# Reshaping an Antibody Fv Against an MmgE/PrpD Family Protein

## The two partners

The target is an MmgE/PrpD family protein from Pseudomonadaceae, and the sequence shown may be just one of its domains.

Target sequence: MQFDPNTAIVKAVELTTAHLTKPDMQLLQSLADQYAASSVPPTVMAHLYGAVIAIGALTVEAIKAAGCSSQLGAILDGCLRDGEVMYLAFDSTGPFVEGLEEFDW

The binder is an antibody Fv, a heavy-chain variable domain paired with a light-chain one. Residues are numbered sequentially along each chain as shown.

Starting heavy-chain and light-chain sequences: VH: EVQLVESGGGLVQPGGSLRLSCAASGFDFDWHFMDWVRQAPGKGLEWVADVLPRMDVTIYNQRFKGRFTLSVDRSKNTLYLQMNSLRAEDTAVYYCARGGPPGSYFKYWGQGTLVTVSS VL: DIQMTQSPSSLSASVGDRVTITCKASQDIYKRLAWYQQKPGKAPKLLIYSADRLQTGVPSRFSGSGSGTDFTLTISSLQPEDFATYYCQQYRYLPWTFGQGTKVEIK

Structure prediction before any mutation:
Amino acid sequence: MQFDPNTAIVKAVELTTAHLTKPDMQLLQSLADQYAASSVPPTVMAHLYGAVIAIGALTVEAIKAAGCSSQLGAILDGCLRDGEVMYLAFDSTGPFVEGLEEFDW
Amino acid sequence: EVQLVESGGGLVQPGGSLRLSCAASGFDFDWHFMDWVRQAPGKGLEWVADVLPRMDVTIYNQRFKGRFTLSVDRSKNTLYLQMNSLRAEDTAVYYCARGGPPGSYFKYWGQGTLVTVSS
Amino acid sequence: DIQMTQSPSSLSASVGDRVTITCKASQDIYKRLAWYQQKPGKAPKLLIYSADRLQTGVPSRFSGSGSGTDFTLTISSLQPEDFATYYCQQYRYLPWTFGQGTKVEIK
Repeated sequence: MQFDPNTAIVKAVELTTAHLTKPDMQLLQSLADQYAASSVPPTVMAHLYGAVIAIGALTVEAIKAAGCSSQLGAILDGCLRDGEVMYLAFDSTGPFVEGLEEFDW
Repeated sequence: EVQLVESGGGLVQPGGSLRLSCAASGFDFDWHFMDWVRQAPGKGLEWVADVLPRMDVTIYNQRFKGRFTLSVDRSKNTLYLQMNSLRAEDTAVYYCARGGPPGSYFKYWGQGTLVTVSS
Repeated sequence: DIQMTQSPSSLSASVGDRVTITCKASQDIYKRLAWYQQKPGKAPKLLIYSADRLQTGVPSRFSGSGSGTDFTLTISSLQPEDFATYYCQQYRYLPWTFGQGTKVEIK
């Protein structure tokens, strides 16, 4: 049996961490630490260059309730409204998007 | 204001060792990759290594791994580059630079410190 | 490693000239390209990131373009302070790599 990757592709959005405020990134890191310790949503995973968020209503609600910026809230809402985005990745090498504010930390 | 100040450069014989320092101020040292980039006289720029201080994770350009060791002292907001088994081709100005996040390019640079490896 | 090749290696130009410098990547780096200016005895200065985004405080006569493997830095009207060496840098794949530089000299 040969593996065919097209049988298991999911939709992801990748963005630069420059679209996050520093408090946003610190928040995502804190939530990722909690998730790593407990395996309980919100499902956030951090790495050296950023973070990955598993998109779902409970995770988005929890991030917003924890006090994310209005821009991060809007990005999360857009990913959730799409209905098919499974992962949102922020990476310092990631792409810039026209119309989103850029933050310096 | 962001400031990066390198020190520790000088003249050293082939096979010798030297430790460079970079004192950082004006930003949260723990939350950015700190990088060394070098430039041989009359030549271009070459990335050496970086470290993320809050995680103490170092990434090397493979060309330098084993001879150069990068470390941090978070209590002093200081980046170090320990260079061993130095060769004439290591002669360069060594710059300290701040990498990402938020972006992975070098917005802030020190003025550099010259290392000369010569008999 | 991704090789970054700049053209030309040097050029001579007069104040007021339009200057174009190119940078070619050995593989697709999308838009993960930065441009730096370096004057003798000084550290590099970031001009452009993400191929075409102007860093804060950089004069608008500087512009960048390109995606994939072919990139261009343009100075629309060269000023006396623009005589320097220019470097491109890719930040898509480690190790980060720079072009060999383009020296812009007074004619």

Every structure and every outcome below is computed, not measured: binding is judged from modelled complexes. "The parent" always means the best design so far, and each variant is compared with it.

## The site

The binder covers a mixed surface. Target Lys22, Gln26 and Gln29 offer a polar helix face, which heavy-chain Trp31 and Asp28 cover. Target Leu48 and Tyr49 form a greasy loop beneath heavy-chain CDR1 and CDR2. Target Phe96 lies between the chains, with the acidic Glu102 and Asp104 nearby, and target Trp105 meets heavy-chain CDR3.

## The two CDR2 loops

The first variant carries light-chain Arg53→Lys, in CDR2. It is predicted to associate far less readily than the parent, which stays in place. In the parent, Arg53 packs against target Phe96 and forms a salt bridge with target Glu102. The model finds no dependable placement for the variant. Lysine keeps the positive charge, so charge alone is probably not enough here; arginine's broader, flatter head group may matter.

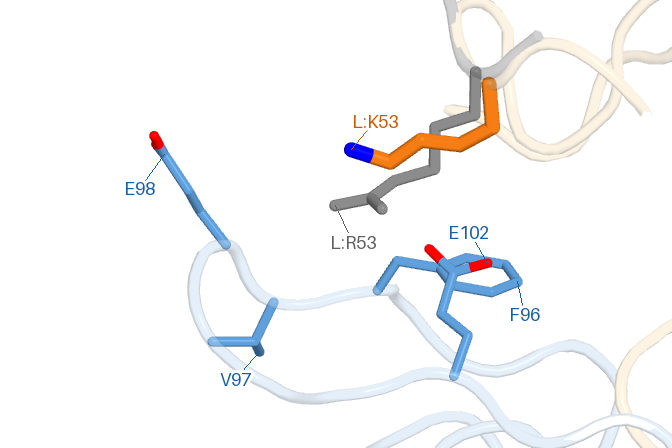
Light-chain Arg53→Lys laid onto the earlier pose, with the old side chain in gray, the new one in orange and target Phe96, Val97, Glu98 and Glu102 in blue. Dashes in these pictures mark polar contacts in a single prediction; the text goes by what most predictions agree on, which may be fewer bonds.

Next comes heavy-chain Val57→Leu, in CDR2. With this swap, the binder is modelled as holding the target much less firmly, and the parent is kept. Val57 rests on target Leu48, and the variant's own contacts cannot be read with confidence. Leucine is just as greasy but larger, so a shortage of room is a plausible reason.

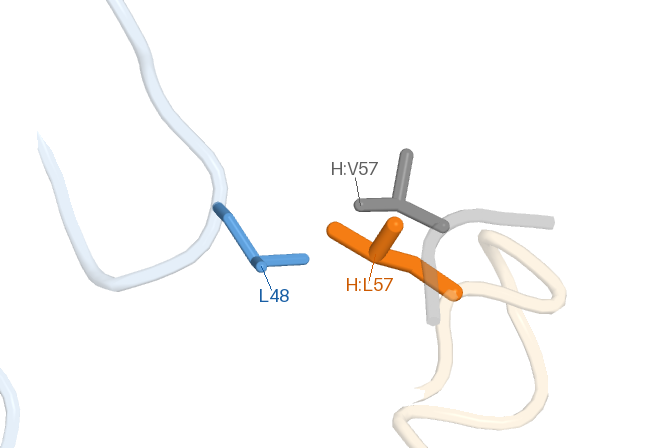
Heavy-chain Val57→Leu beside target Leu48.

In the same loop, the next swap is heavy-chain Arg54→Tyr. The predicted call is a large loss, and the parent is unchanged. Arg54 only grazes target Gln29, and the replacement has no trustworthy pose. So slight a contact does not explain so large a drop.

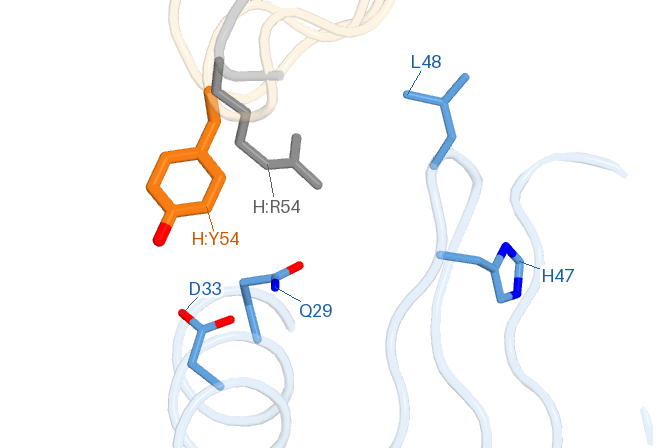
Heavy-chain Arg54→Tyr near target Gln29, Asp33, His47 and Leu48.

## The heavy chain over the target helices

Heavy-chain Pro102→Asn changes the tip of CDR3. Once it is made, the interaction is predicted to be severely undermined, so the parent remains. Pro102 packs on target Ala18 and Trp105, while its backbone hydrogen-bonds to target Thr17. The new arrangement is unresolved. Asparagine is more polar than proline and probably suits the greasy part of this contact less well.

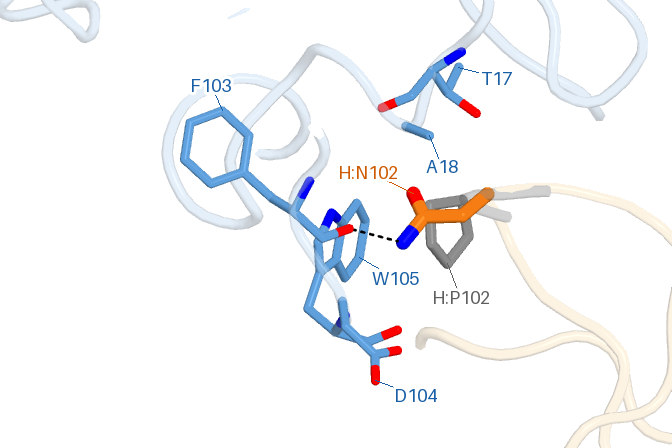
Heavy-chain Pro102→Asn with target Thr17, Ala18, Phe103, Asp104 and Trp105.

The next variant combines three swaps: heavy-chain Trp31→Tyr in CDR1, heavy-chain Tyr105→Ser in CDR3 and light-chain Leu94→Ala in CDR3. It is a far worse binder than the parent by prediction, and is set aside. Trp31 spreads over target Lys22, Met25, Gln26 and Gln29; Tyr105 packs on target Phe96; Leu94 hardly meets target Tyr49. All three swaps shrink a side chain, so lost contact area may contribute, but the blame cannot be divided among them.

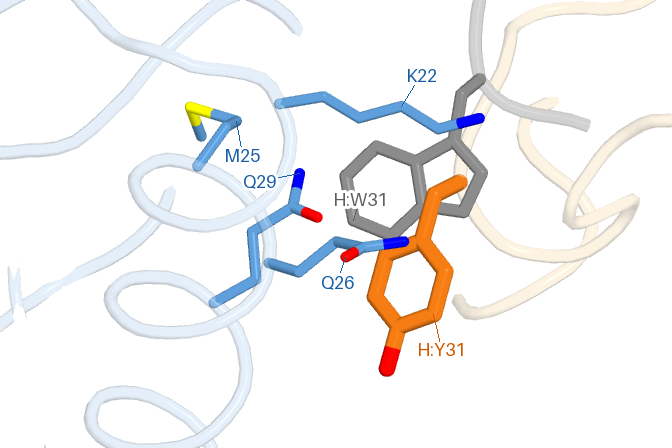
Heavy-chain Trp31→Tyr against target Lys22, Met25, Gln26 and Gln29.

Heavy-chain Arg54→Glu returns to CDR2. Predicted outcome: a large loss of affinity, with the parent retained. This swap reverses the charge, whereas tyrosine removed it, and both fare badly. A positive charge may therefore help here, although the parent's faint touch on target Gln29 does not show how.

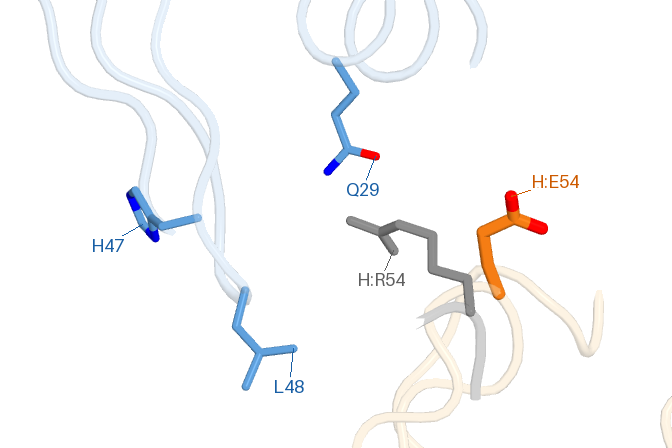
Heavy-chain Arg54→Glu near target Gln29, His47 and Leu48.

## Light-chain CDR1 and the heavy-chain loops

Light-chain Arg32→Tyr sits in CDR1. The variant is predicted to associate less readily than the parent, a plain loss, and is not carried forward. Arg32 forms a salt bridge with target Glu14, hydrogen-bonds to the backbone of target Thr93 and packs on target Gly94 and Pro95. Tyrosine cannot supply the charge, and its bulky ring may fit poorly; the model gives no clear view of it.

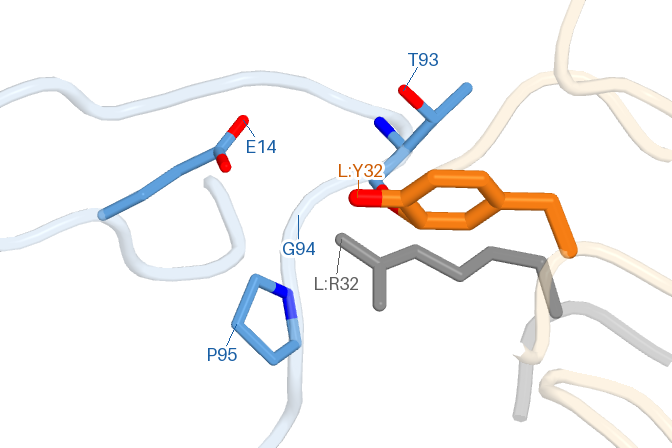
Light-chain Arg32→Tyr near target Glu14, Thr93, Gly94 and Pro95.

Another triple variant joins heavy-chain Trp31→Tyr, heavy-chain Pro102→His and light-chain Leu94→Ala. With these swaps, the binder is predicted to hold the target far less firmly, and the parent stands. The broad Trp31 contact and the Pro102 contacts with target Thr17, Ala18 and Trp105 are both altered at once. Histidine, like asparagine, is more polar than proline, but no single swap can be singled out.

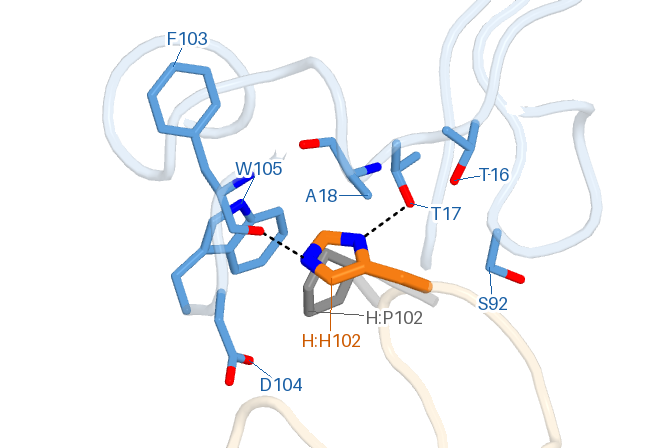
Heavy-chain Pro102→His with target Thr16, Thr17, Ala18, Ser92, Phe103, Asp104 and Trp105.

Light-chain Arg32→Asn revisits CDR1. The predicted call is a gain, and this variant becomes the parent. Asn32 gives up the salt bridge with target Glu14 but keeps the hydrogen bond to the backbone of target Thr93 and packs on that residue. Elsewhere, some contacts from heavy-chain Ile59 and Ser104 disappear. Since the charge is dispensable in this prediction, a compact polar side chain may simply fit better than a bulky ring.

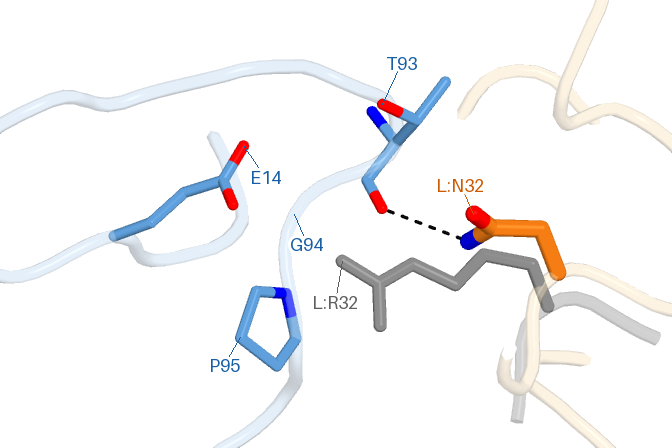
Light-chain Arg32→Asn near target Glu14, Thr93, Gly94 and Pro95.

## Heavy-chain CDR3 and the surfaces beside it

Three heavy-chain swaps come next: Trp31→Ser in CDR1, with Pro101→Lys and Gly103→Leu in CDR3. Together they are predicted to undermine the interaction severely, and the parent holds. There, Trp31 packs on target Gln26 and Gln29, Pro101 packs on target Trp105, and Gly103 lightly touches target Thr17 and Ser92. Losing the large Trp31 ring could be costly, but the swaps are not separated.

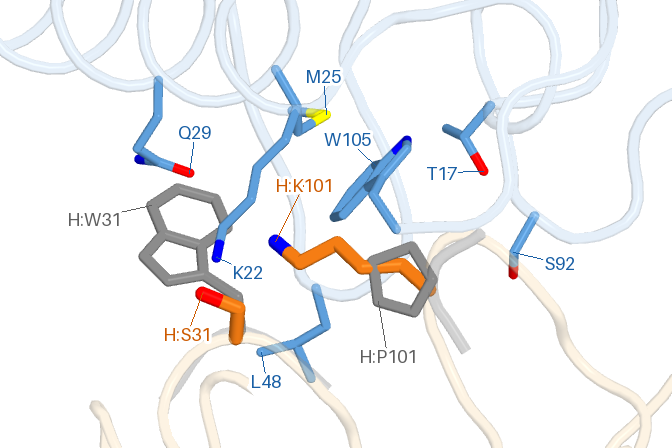
Heavy-chain Pro101→Lys and Trp31→Ser with target Thr17, Lys22, Met25, Gln29, Leu48, Ser92 and Trp105.

The following variant combines heavy-chain Leu52→His in CDR2, light-chain Tyr49→Met in the framework and light-chain Ser50→Arg in CDR2. It is, by prediction, a far worse binder than the parent, which is kept. Leu52 packs on target Leu48, Ser50 packs on target Phe96, and Tyr49 meets both target Phe96 and Glu102, with a hydrogen bond to the latter. Methionine cannot replace that side-chain hydrogen bond, one possible cost among three.

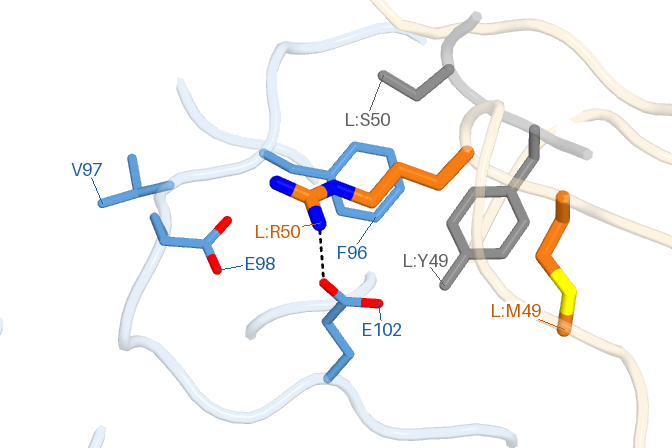
Light-chain Ser50→Arg and Tyr49→Met near target Phe96, Val97, Glu98 and Glu102.

Next, heavy-chain Arg54→Thr in CDR2 is joined by Gly103→Leu and Tyr108→Ile in heavy-chain CDR3. Predicted outcome: a large loss of affinity, and no change of parent. In this parent, Arg54 hydrogen-bonds to target Gln29 and Tyr108 to target Asp104. Neither new side chain at those positions matches the polar reach of the old one, which may hurt, though the share due to each swap is unknown.

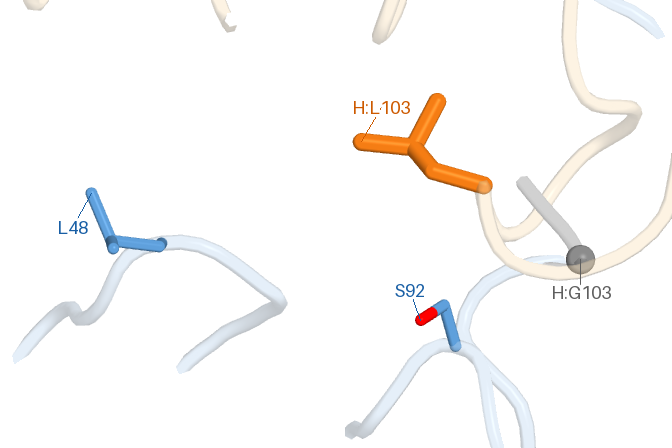
Heavy-chain Gly103→Leu laid onto the earlier pose, near target Leu48 and Ser92.

Heavy-chain Gly103→Thr is then tried alone. The variant is expected to associate more readily than the parent, a plain gain, and it takes over as parent. Gly103 makes light contact with target Thr17 and Ser92; Thr103 makes light contact with those two plus target Thr16, Ala18 and Phe96. The neighboring Ser104 also regains a backbone hydrogen bond with target Ser92. A small side chain probably fills space that glycine leaves open.

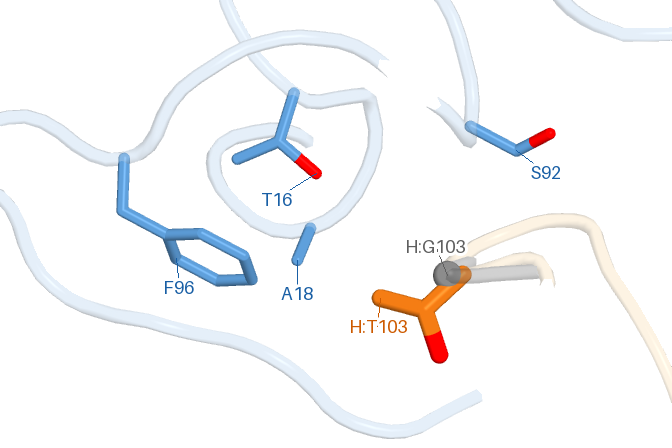
Heavy-chain Gly103→Thr with target Thr16, Ala18, Ser92 and Phe96.

## Heavy-chain CDR1 and its neighbors

The next variant makes three heavy-chain swaps: Phe33→Trp in CDR1, Met55→Lys in CDR2 and Tyr105→Phe in CDR3. With them, the binder is predicted to hold the target more firmly, and it becomes the parent. Trp33 keeps the packing on target Leu48 and Tyr49 and adds a hydrogen bond to the backbone of Leu48. Lys55 still packs on target Leu48, and Phe105 on target Phe96. The added hydrogen bond is a likely contributor, but the gain belongs to the set.

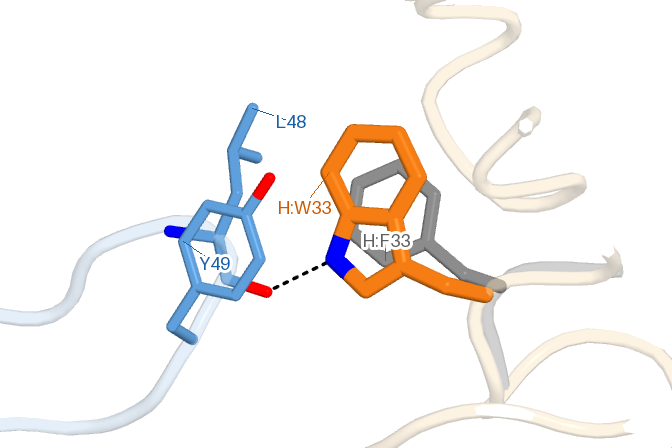
Heavy-chain Phe33→Trp with target Leu48 and Tyr49.

Heavy-chain Asp28→Leu in CDR1 now joins light-chain Tyr91→His and Arg92→Gln in CDR3. The predicted call is a large loss, and the parent stays. Leu28 still packs on target Lys22 but loses the salt bridge, an expected cost of removing a negative charge. His91 touches target Thr93 more lightly than Tyr91 does, and heavy-chain Phe105 no longer packs on target Phe96. The three effects remain tangled.

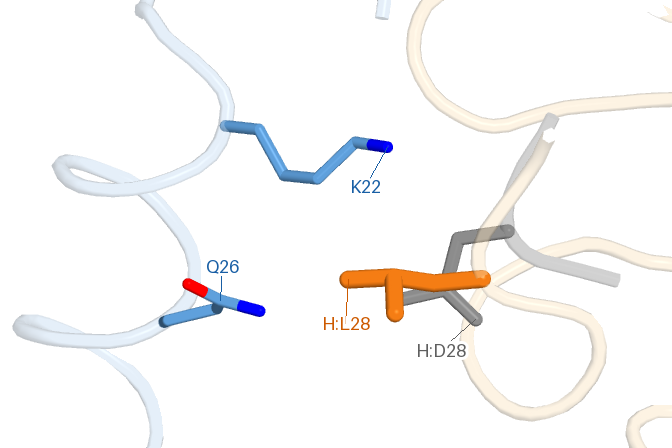
Heavy-chain Asp28→Leu near target Lys22 and Gln26.

Heavy-chain Trp33→Met follows in CDR1. Once it is made, the predicted interaction is about as strong as before, and the parent is retained. Met33 keeps its packing on target Tyr49 but loses Leu48 and the hydrogen bond. Meanwhile, heavy-chain Asp50 gains a hydrogen bond to target Tyr49, and Ile59 packs on target Leu48. These new contacts may offset the losses.

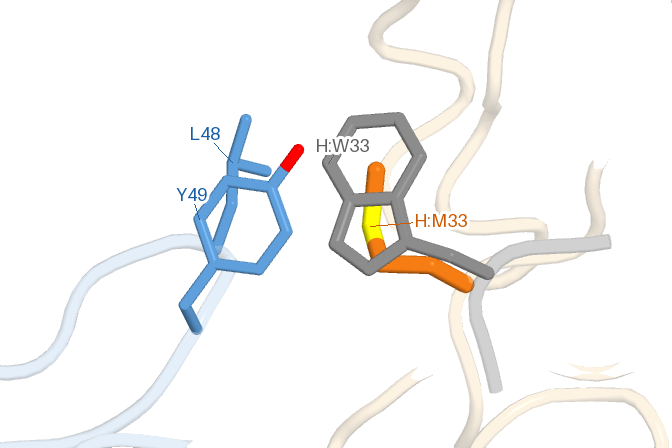
Heavy-chain Trp33→Met with target Leu48 and Tyr49.

Heavy-chain Leu52→Ile alters CDR2. It is predicted to be about as good a binder as the parent, which is not replaced. Both side chains pack on target Leu48, as might be expected from two greasy residues of equal size.

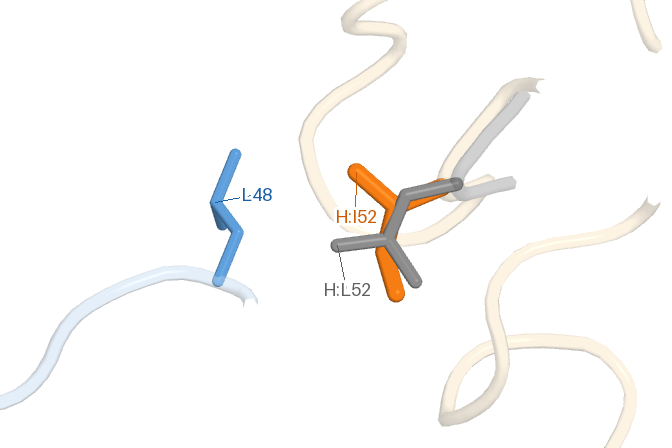
Heavy-chain Leu52→Ile beside target Leu48.

## The best design

The best design overall is the parent that emerged from the Phe33→Trp, Met55→Lys and Tyr105→Phe set, which also carries light-chain Arg32→Asn and heavy-chain Gly103→Thr. It is predicted to bind far better than the start.

Best heavy-chain and light-chain sequences: VH: EVQLVESGGGLVQPGGSLRLSCAASGFDFDWHWMDWVRQAPGKGLEWVADVLPRKDVTIYNQRFKGRFTLSVDRSKNTLYLQMNSLRAEDTAVYYCARGGPPTSFFKYWGQGTLVTVSS VL: DIQMTQSPSSLSASVGDRVTITCKASQDIYKNLAWYQQKPGKAPKLLIYSADRLQTGVPSRFSGSGSGTDFTLTISSLQPEDFATYYCQQYRYLPWTFGQGTKVEIK

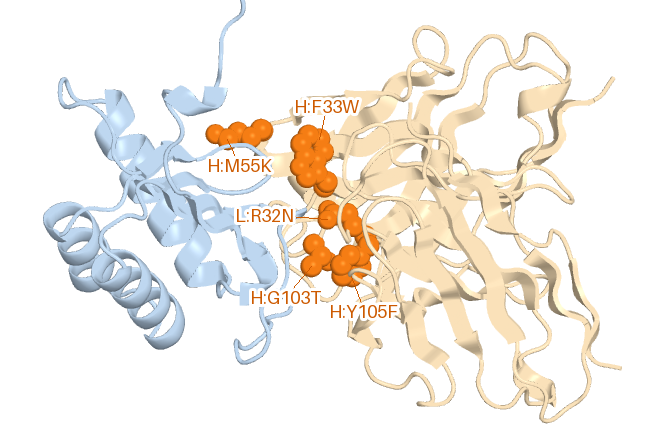
The whole final complex, target in pale blue and binder in pale orange, with the side chains that differ from the start as orange spheres.

## What this target wants from a binder

Over target Leu48 and Tyr49, the predictions favor greasy side chains in heavy-chain CDR1 and CDR2. Position 33 accepts Trp or Met about equally, and position 52 accepts Leu or Ile. Position 57 favors Val over the larger Leu.

Around target Phe96 and Glu102, light-chain Arg53 is favored over Lys, despite their shared charge. Light-chain Tyr49 contacts both residues, but its replacement was tried only in company.

At light-chain position 32, beside target Thr93, compact, polar Asn is favored over Arg, and Tyr is best avoided. In heavy-chain CDR3, Thr is favored over Gly at position 103; Leu appears only in losing combinations, so its own effect is unknown. Pro102 is favored over Asn, and His also fares badly, though only alongside other swaps.

Along the helix, keeping heavy-chain Trp31 and Asp28 is the cautious choice, since every variant that changes either is predicted to lose, but always with other swaps present. Heavy-chain Arg54 is favored over Tyr and Glu, for reasons the contacts leave largely open. Heavy-chain Arg98 and Lys107 form salt bridges with target Asp104; they were never varied, so their importance is an inference from charge alone.